Designing a minibinder against a DUF1795 domain-containing protein

The binder covers a largely nonpolar face formed by the target's β-strands, bordered by a helix and a glycine-rich loop. The target is a DUF1795 domain-containing protein from Oxalobacteraceae, possibly just one domain of it, and the binder has 77 residues and three helices. All structures and all gains or losses in binding are computed, and none has been checked by measurement.

Target: MDYHIEEGSFTVPDGAQDRSINLLILNHGPGGLTLVVTRDQLQEGENLDTFLTRQLRTMASQVKHFQQQDRCEVHLGAAQLPGLQVSTSFRQNGSSIHQRQTVASLGGVAVLLFTLSCASPLTTQQQAYAEVLLASFRASPASLDQP

Starting binder: MSPPKEVYIVLKKETERLVKEAMKKGLSSDESLLKVGAQIADKIGVAIAKDPENKFVYIGVLKQLYEVAAKTIKELQ

Co-folded model of the target and the binder:
Amino acid sequence: MDYHIEEGSFTVPDGAQDRSINLLILNHGPGGLTLVVTRDQLQEGENLDTFLTRQLRTMASQVKHFQQQDRCEVHLGAAQLPGLQVSTSFRQNGSSIHQRQTVASLGGVAVLLFTLSCASPLTTQQQAYAEVLLASFRASPASLDQP
Amino acid sequence: MSPPKEVYIVLKKETERLVKEAMKKGLSSDESLLKVGAQIADKIGVAIAKDPENKFVYIGVLKQLYEVAAKTIKELQ
Repeated sequence: MDYHIEEGSFTVPDGAQDRSINLLILNHGPGGLTLVVTRDQLQEGENLDTFLTRQLRTMASQVKHFQQQDRCEVHLGAAQLPGLQVSTSFRQNGSSIHQRQTVASLGGVAVLLFTLSCASPLTTQQQAYAEVLLASFRASPASLDQP
Repeated sequence: MSPPKEVYIVLKKETERLVKEAMKKGLSSDESLLKVGAQIADKIGVAIAKDPENKFVYIGVLKQLYEVAAKTIKELQ
């Protein structure tokens, strides 16, 4: 089957799982904001909420002082793709990390995850960027056409 | 010891070493951070692919390793 990236495409064996990761060092404000985009799939019977619960439960078991705020339903871009967002904080390896996780549905079991990370609590300006990120998202036609 | 903590311990030492090597070869601070950052990102990507249930923890480790690289650069200047 053809696998597509921004620069082009190439053949991969059928059944390949896309574990692609996009990492951006934004340097937007204090604490050194970074963005990581990951891909995953819902398990049988999962929705966005139960998927996020499973992921956060795993995280909470690995870190210290885990805290999460209430989850918020969000929508991405003009297509209004459904998503779920949460802000978390925790300590590991001797320092604090603050994250804002968004999981977005691509119309089937495929989900796209946006994880903002910062060494300090997100400022109002950094939180505003998180909203710009969601509003600016435009899905490619191939991403919305699930087999 | 958890797999993400093991990854951090190993890659922290490697990050420091790689920064020192890059600076010794005459790379600028920005060039060193970019080069070492790419190598860290590659290794974290593999860790996430092998252990996707810990993805948020590994993403935190990646952020912390970038801070290690930046700190090491400052200490060498």

Every mutation is in the binder, and each mutant is made from, and compared with, the best design so far.

Mutant 1. What does p.Ile48Phe do in helix 2? Result: It is predicted to be harmful. Ile48 rests against target Ile21, and the ring reaches Thr38 as well, but binder Glu53 loses its hydrogen bond to target Gln55. The extra bulk may disturb the fit nearby.

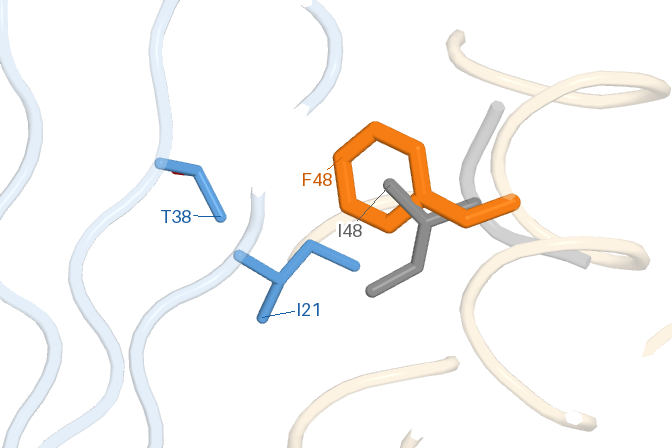
The site of p.Ile48Phe, with the old side chain gray, the new one orange, and target Ile21 and Thr38 blue. Here and below, any dashes link polar atoms that lie close in one sampled model; the text goes by what most predictions agree on, which may be fewer bonds.

Mutant 2. How do p.Gly37Met, p.Lys63Tyr and p.Gln64Ser fare together? Result: They are predicted to be very helpful, and all three are kept. In helix 2, Met37 meets target Leu23 and Ile25, where glycine had no steady contact. In helix 3, Tyr63 retains lysine's packing against target Ile97, Ser117 and Cys118, adds Thr34 and Ala119, and hydrogen-bonds to the backbone of Gly32 and Ala119. Ser64 gives up glutamine's hydrogen bonds to target Gln92, Asn93 and Ser95. Greater nonpolar burial may explain the gain, though no single mutation can be credited.

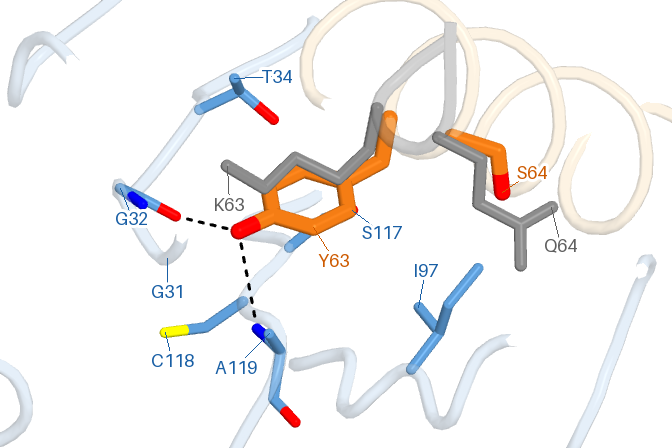
Mutations p.Lys63Tyr and p.Gln64Ser near target Gly32, Thr34, Ile97, Ser117 and Ala119.

Mutant 3. Does p.Lys5Arg in helix 1 matter? Result: The swap is predicted to be harmless, without benefit, so lysine stays. Both long, positive side chains only graze target Asn93.

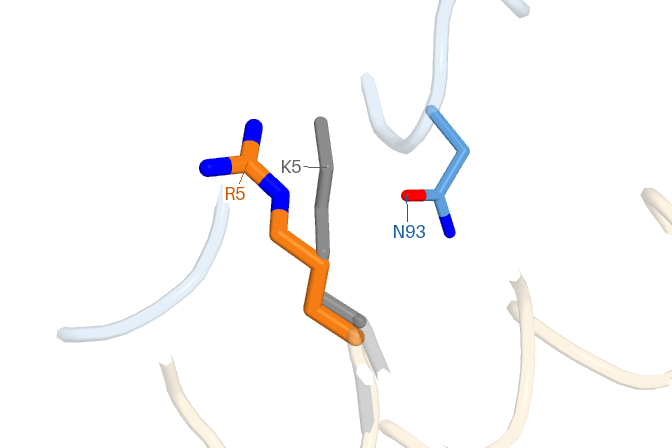
Mutation p.Lys5Arg beside target Asn93.

Mutant 4. What follows from p.Phe56His in helix 3? Result: The model predicts great harm. Phe56 sits among target Leu52, Gln55, Leu56, Met59, Gln101 and Leu113, whereas the histidine mutant cannot be placed reliably. A smaller, polar ring probably suits this greasy pocket poorly.

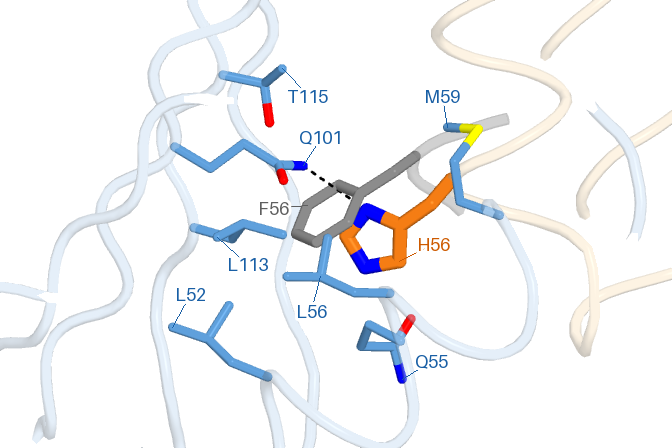
Mutation p.Phe56His with target Leu52, Leu56, Met59 and Leu113.

Mutant 5. What is the effect of p.Ser2Ala near the N-terminus? Result: It is predicted to be harmless but no better, and is not kept. Alanine cannot make serine's hydrogen bond to target Gln62, suggesting that this peripheral bond is worth little.

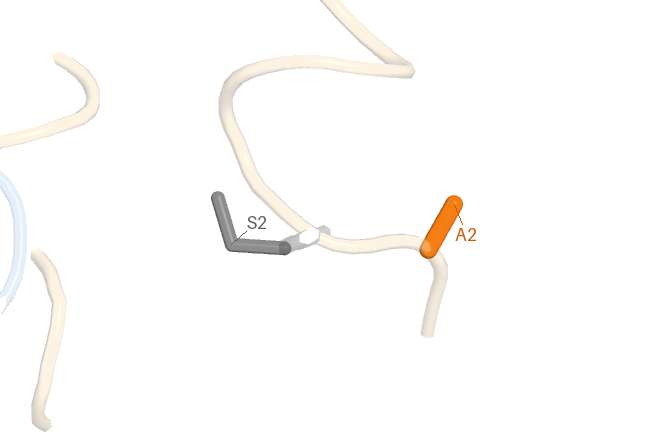
Mutation p.Ser2Ala, with the old binder laid onto the new pose and no target residue close enough to draw.

Mutant 6. How does p.Tyr66Gln in helix 3 fare? Result: It is predicted to be very harmful. Tyr66 lies against target Ile25, Gly32 and Thr34 and hydrogen-bonds to the backbone of Asn27 and Gly29. Glutamine still touches Ile25 and bonds to Thr34, but loses both backbone bonds. Tyrosine's broad ring and distant hydroxyl seem to hold strand and loop at once.

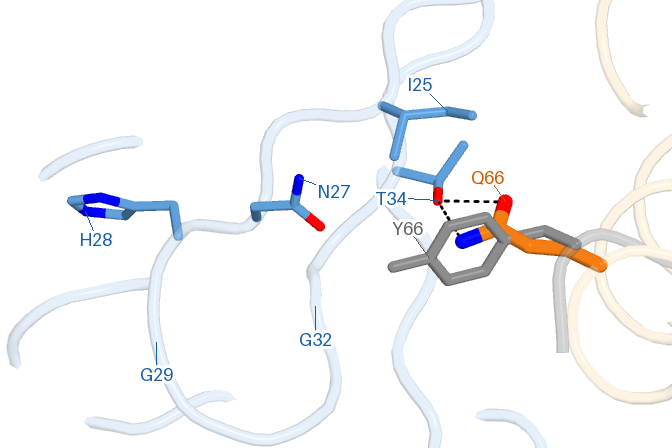
Mutation p.Tyr66Gln with target Ile25, Asn27, Gly29, Gly32 and Thr34.

Mutant 7. What happens when helix 3 takes p.Ile59Leu, p.Leu62Phe and p.Ser64Asn? Result: The set is predicted to be harmful. Leu59 keeps target Val36 and Thr115 as neighbors, Phe62 extends from Leu23 to Thr34 and Val36, and Asn64 gains hydrogen bonds to Asn93 and the Gln92 backbone. However, binder Met37 loses target Leu23, and binder Glu53 its salt bridge to target Arg54. The new contacts may come at the expense of old ones, but the responsible mutation is unknown.

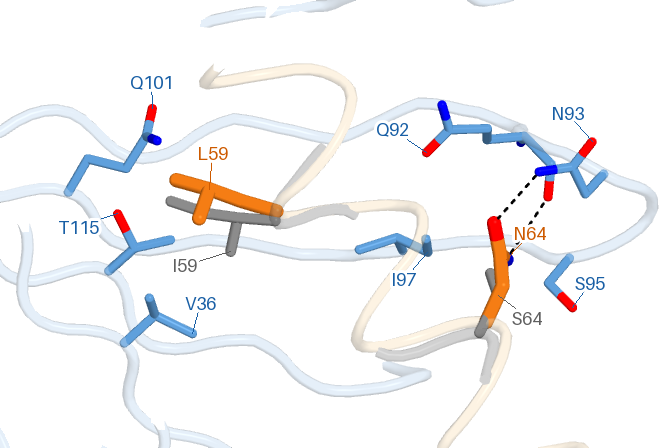
Mutations p.Ile59Leu and p.Ser64Asn near target Val36, Gln92, Asn93 and Thr115.

Mutant 8. What does p.Ile48Thr do? Result: It is predicted to be helpful and is carried forward. Ile48 by now only brushes target Ile21 and Thr38, and threonine only brushes Ile21, so direct contacts do not explain the gain. A smaller, polar residue may let the binder settle differently: its Lys5 now hydrogen-bonds to target Asn93, and its Lys55 to the backbone of target Arg39.

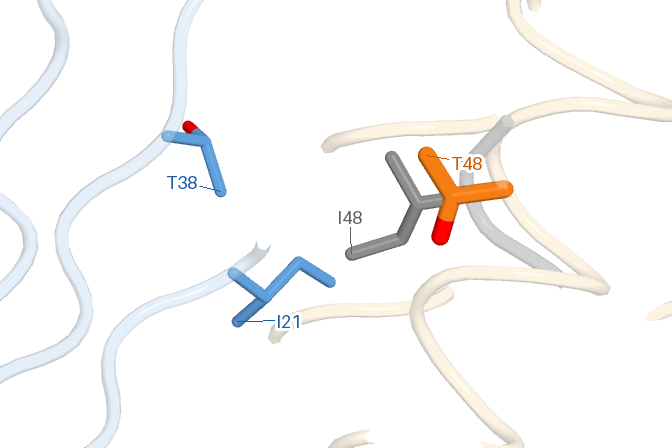
Mutation p.Ile48Thr beside target Ile21 and Thr38.

Mutant 9. And p.Thr48Phe at the same position? Result: This one is predicted to be harmful. The ring presses on target Arg19 and Ile21, which threonine does not, yet the bonds just gained by binder Lys5 and Lys55 disappear. As in mutant 1, bulk here seems to shift the pose unfavorably.

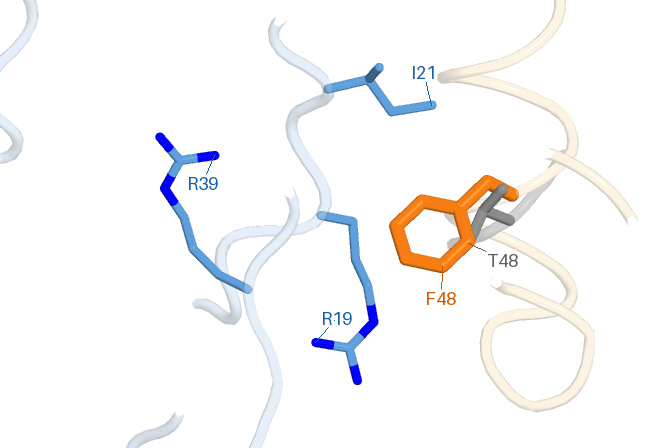
Mutation p.Thr48Phe with target Arg19, Ile21 and Arg39.

Mutant 10. How do p.Asp30Lys, p.Tyr63Phe and p.Glu67Ser act in combination? Result: Together they are predicted to be harmful. Lys30 in helix 2 loses aspartate's hydrogen bond to target His28. Phe63 packs much like tyrosine but has no hydroxyl to bond to the backbone of target Gly32 and Ala119. Ser67 in helix 3 drops the bond to the backbone of target Gly31. A looser hold on the glycine-rich loop is a plausible cause, though the effects cannot be separated.

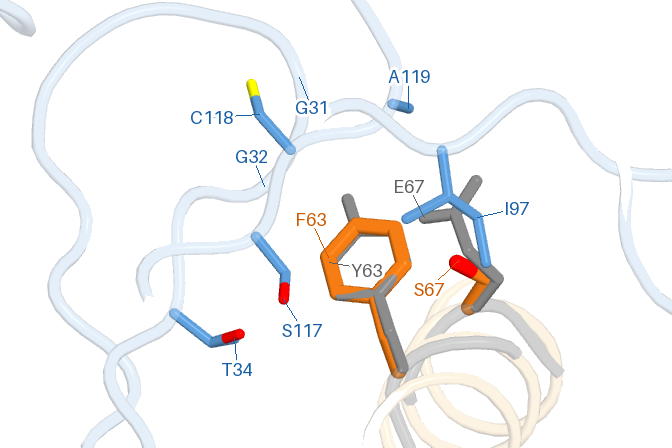
Mutations p.Tyr63Phe and p.Glu67Ser near target Gly31, Gly32, Ile97 and Ala119.

Mutant 11. What about p.Tyr8Phe, p.Asp30Glu and p.Ala70Gly? Result: The trio is predicted to be harmful. Phe8 in helix 1 still touches target Asn93, but Glu30 lets go of target His28, and Gly70 lacks the methyl that met target Gly29 and Pro30. Glycine may also destabilize helix 3. Any of the three could contribute.

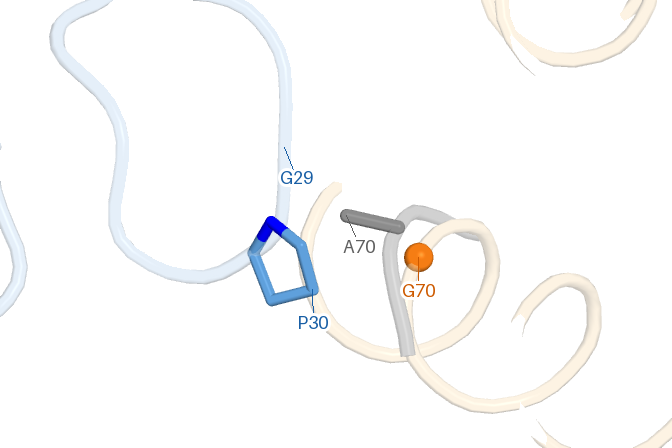
Mutation p.Ala70Gly beside target Gly29 and Pro30.

Mutant 12. What does p.Tyr8Val do alone? Result: The prediction is that it is harmful. Valine, like tyrosine, contacts target Asn93, but binder Lys5 and Asn54 lose their hydrogen bonds to target Asn93 and Gln62. The larger ring may help brace this edge of the interface.

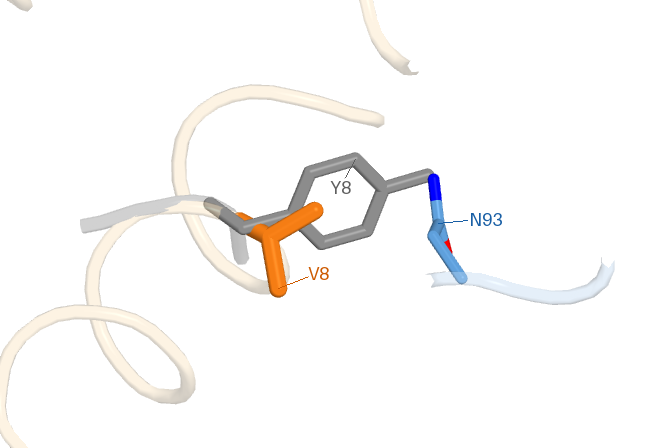
Mutation p.Tyr8Val beside target Asn93.

Mutant 13. How does p.Phe56Val fare? Result: It is predicted to be severely harmful. Valine touches target Gln55, Thr58 and Met59 but falls short of Phe51, Leu52, Leu56, Gln101 and Leu113. Taken with histidine, this suggests that the pocket needs both size and nonpolar character.

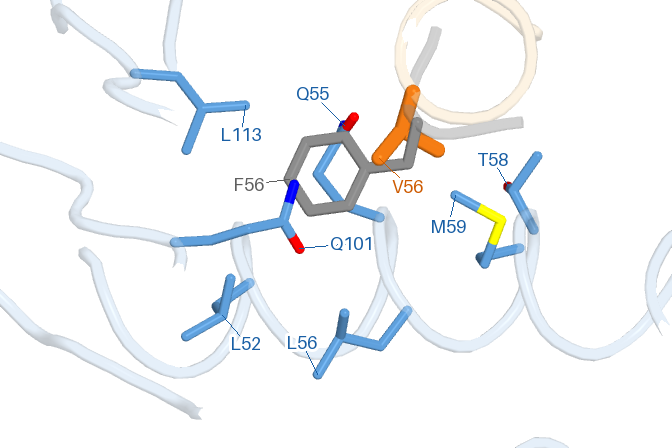
Mutation p.Phe56Val with target Leu52, Leu56, Thr58, Met59 and Leu113.

Mutant 14. Does p.Glu67Asp change anything? Result: It is predicted to be harmless, with no gain, so glutamate remains. The shorter acid trades a hydrogen bond to the backbone of target Gly31 for one to Ser95, apparently an even exchange.

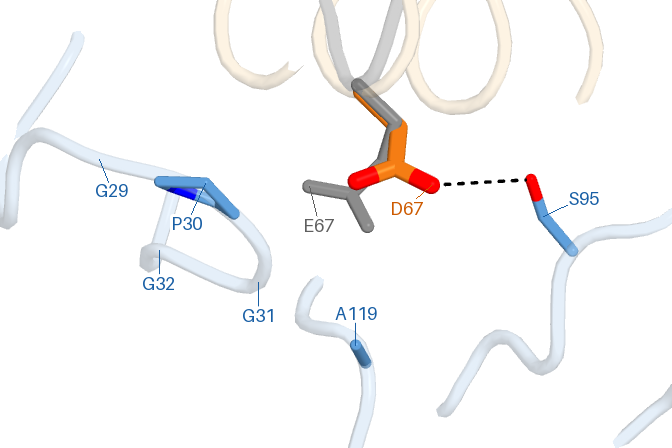
Mutation p.Glu67Asp with target Gly31 and Ser95.

Mutant 15. What comes of p.Asp30Ser? Result: This mutation is predicted to be harmless but brings no advantage and is set aside. Serine only skims target His28, so aspartate's hydrogen bond appears dispensable. Losing that bond is therefore unlikely to explain mutants 10 and 11 by itself.

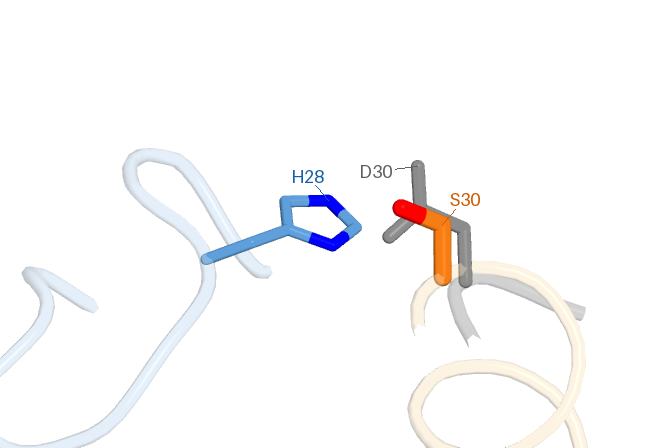
Mutation p.Asp30Ser beside target His28.

Mutant 16. What is the effect of p.Ile59Tyr? Result: It is predicted to be highly harmful. Tyrosine keeps isoleucine's contacts with target Val36 and Thr115 and adds a hydrogen bond to Thr38. Yet binder Lys5, Leu34 and Asn54 all lose contacts, suggesting that the ring is too large and displaces the binder.

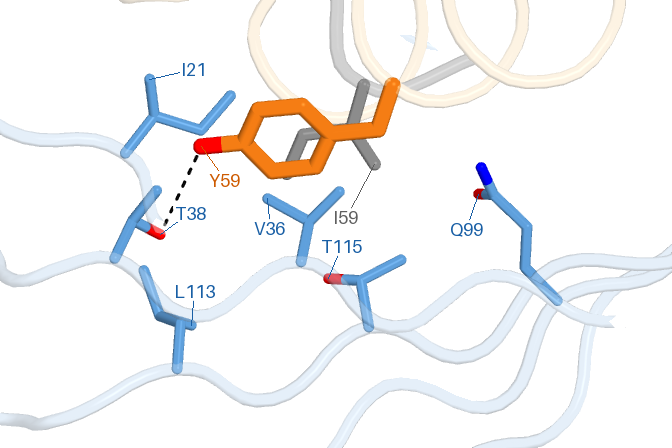
Mutation p.Ile59Tyr with target Val36, Thr38 and Thr115.

Mutant 17. How do p.Pro4Leu, p.Leu62Trp and p.Tyr66Gln fare together? Result: They are predicted to be very harmful. Beforehand, Pro4 in helix 1 grazes target Gln62, binder Leu62 lightly touches target Ile21, Leu23 and Val36, and Tyr66 holds the loop. Afterward, no trustworthy pose emerges. Gln66 alone is predicted to be damaging in mutant 6 and may suffice, leaving the other two unjudged.

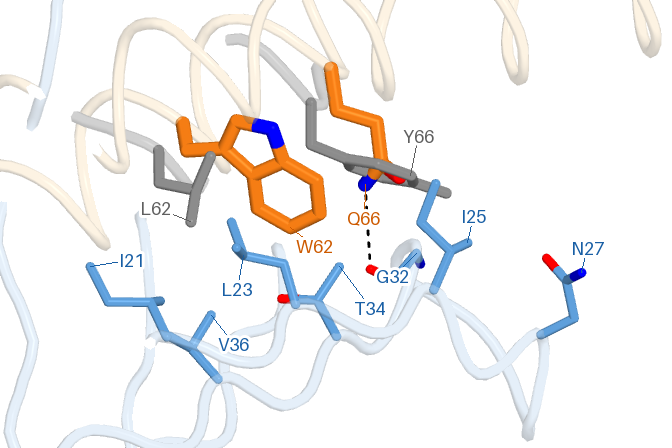
Mutations p.Tyr66Gln and p.Leu62Trp near target Leu23, Ile25, Asn27, Thr34 and Val36.

Mutant 18. What does p.Leu34Asp do in helix 2? Result: It is predicted to be helpful and is kept. Leucine lies against target Ile25 and His28. Aspartate gives up Ile25 but hydrogen-bonds to His28, while binder Asp30 loses its own bond to that histidine. Position 34 may be the better place for an acidic partner.

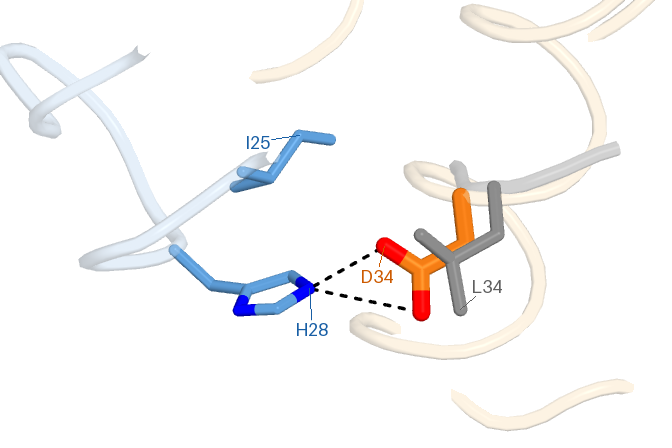
Mutation p.Leu34Asp with target Ile25 and His28.

The best design overall is mutant 18, which carries p.Leu34Asp, p.Gly37Met, p.Ile48Thr, p.Lys63Tyr and p.Gln64Ser. It is predicted to bind far better than the starting design, and its interface is modelled with confidence.

Final binder: MSPPKEVYIVLKKETERLVKEAMKKGLSSDESLDKVMAQIADKIGVATAKDPENKFVYIGVLYSLYEVAAKTIKELQ

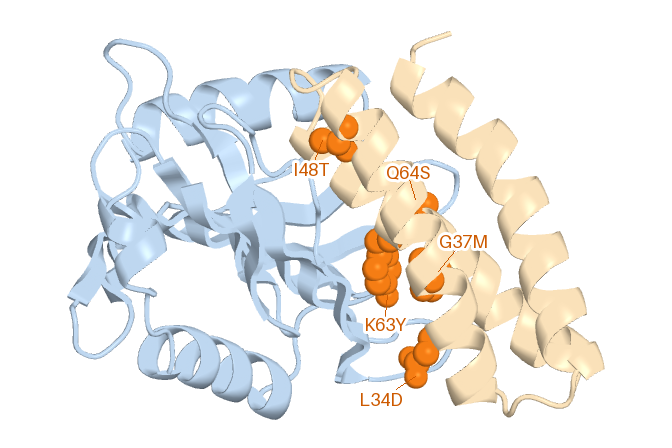
The final complex, with the target pale blue, the binder pale orange and the side chains that differ from the start as orange spheres.

The predictions favor an interface carried by helix 3. Binder position 56 needs a large nonpolar ring for the pocket around target Leu52, Leu56, Met59 and Leu113. Position 66 needs tyrosine's ring and hydroxyl to reach from target Ile25 to the loop backbone, and position 59 suits a compact aliphatic residue over target Thr115. Tyr63 beside target Ile97 and Met37 over target Leu23 and Ile25 also look favorable, although they arrive together with Ser64.

Around this core, the predictions favor aspartate at binder position 34 facing target His28, a small polar residue at 48, and tyrosine over valine at 8. Positions 2, 5, 30 and 67 tolerate the modest single swaps tried. They argue against a smaller or more polar residue at 56, glutamine at 66, and aromatic bulk at 48 or 59, even where it adds contacts.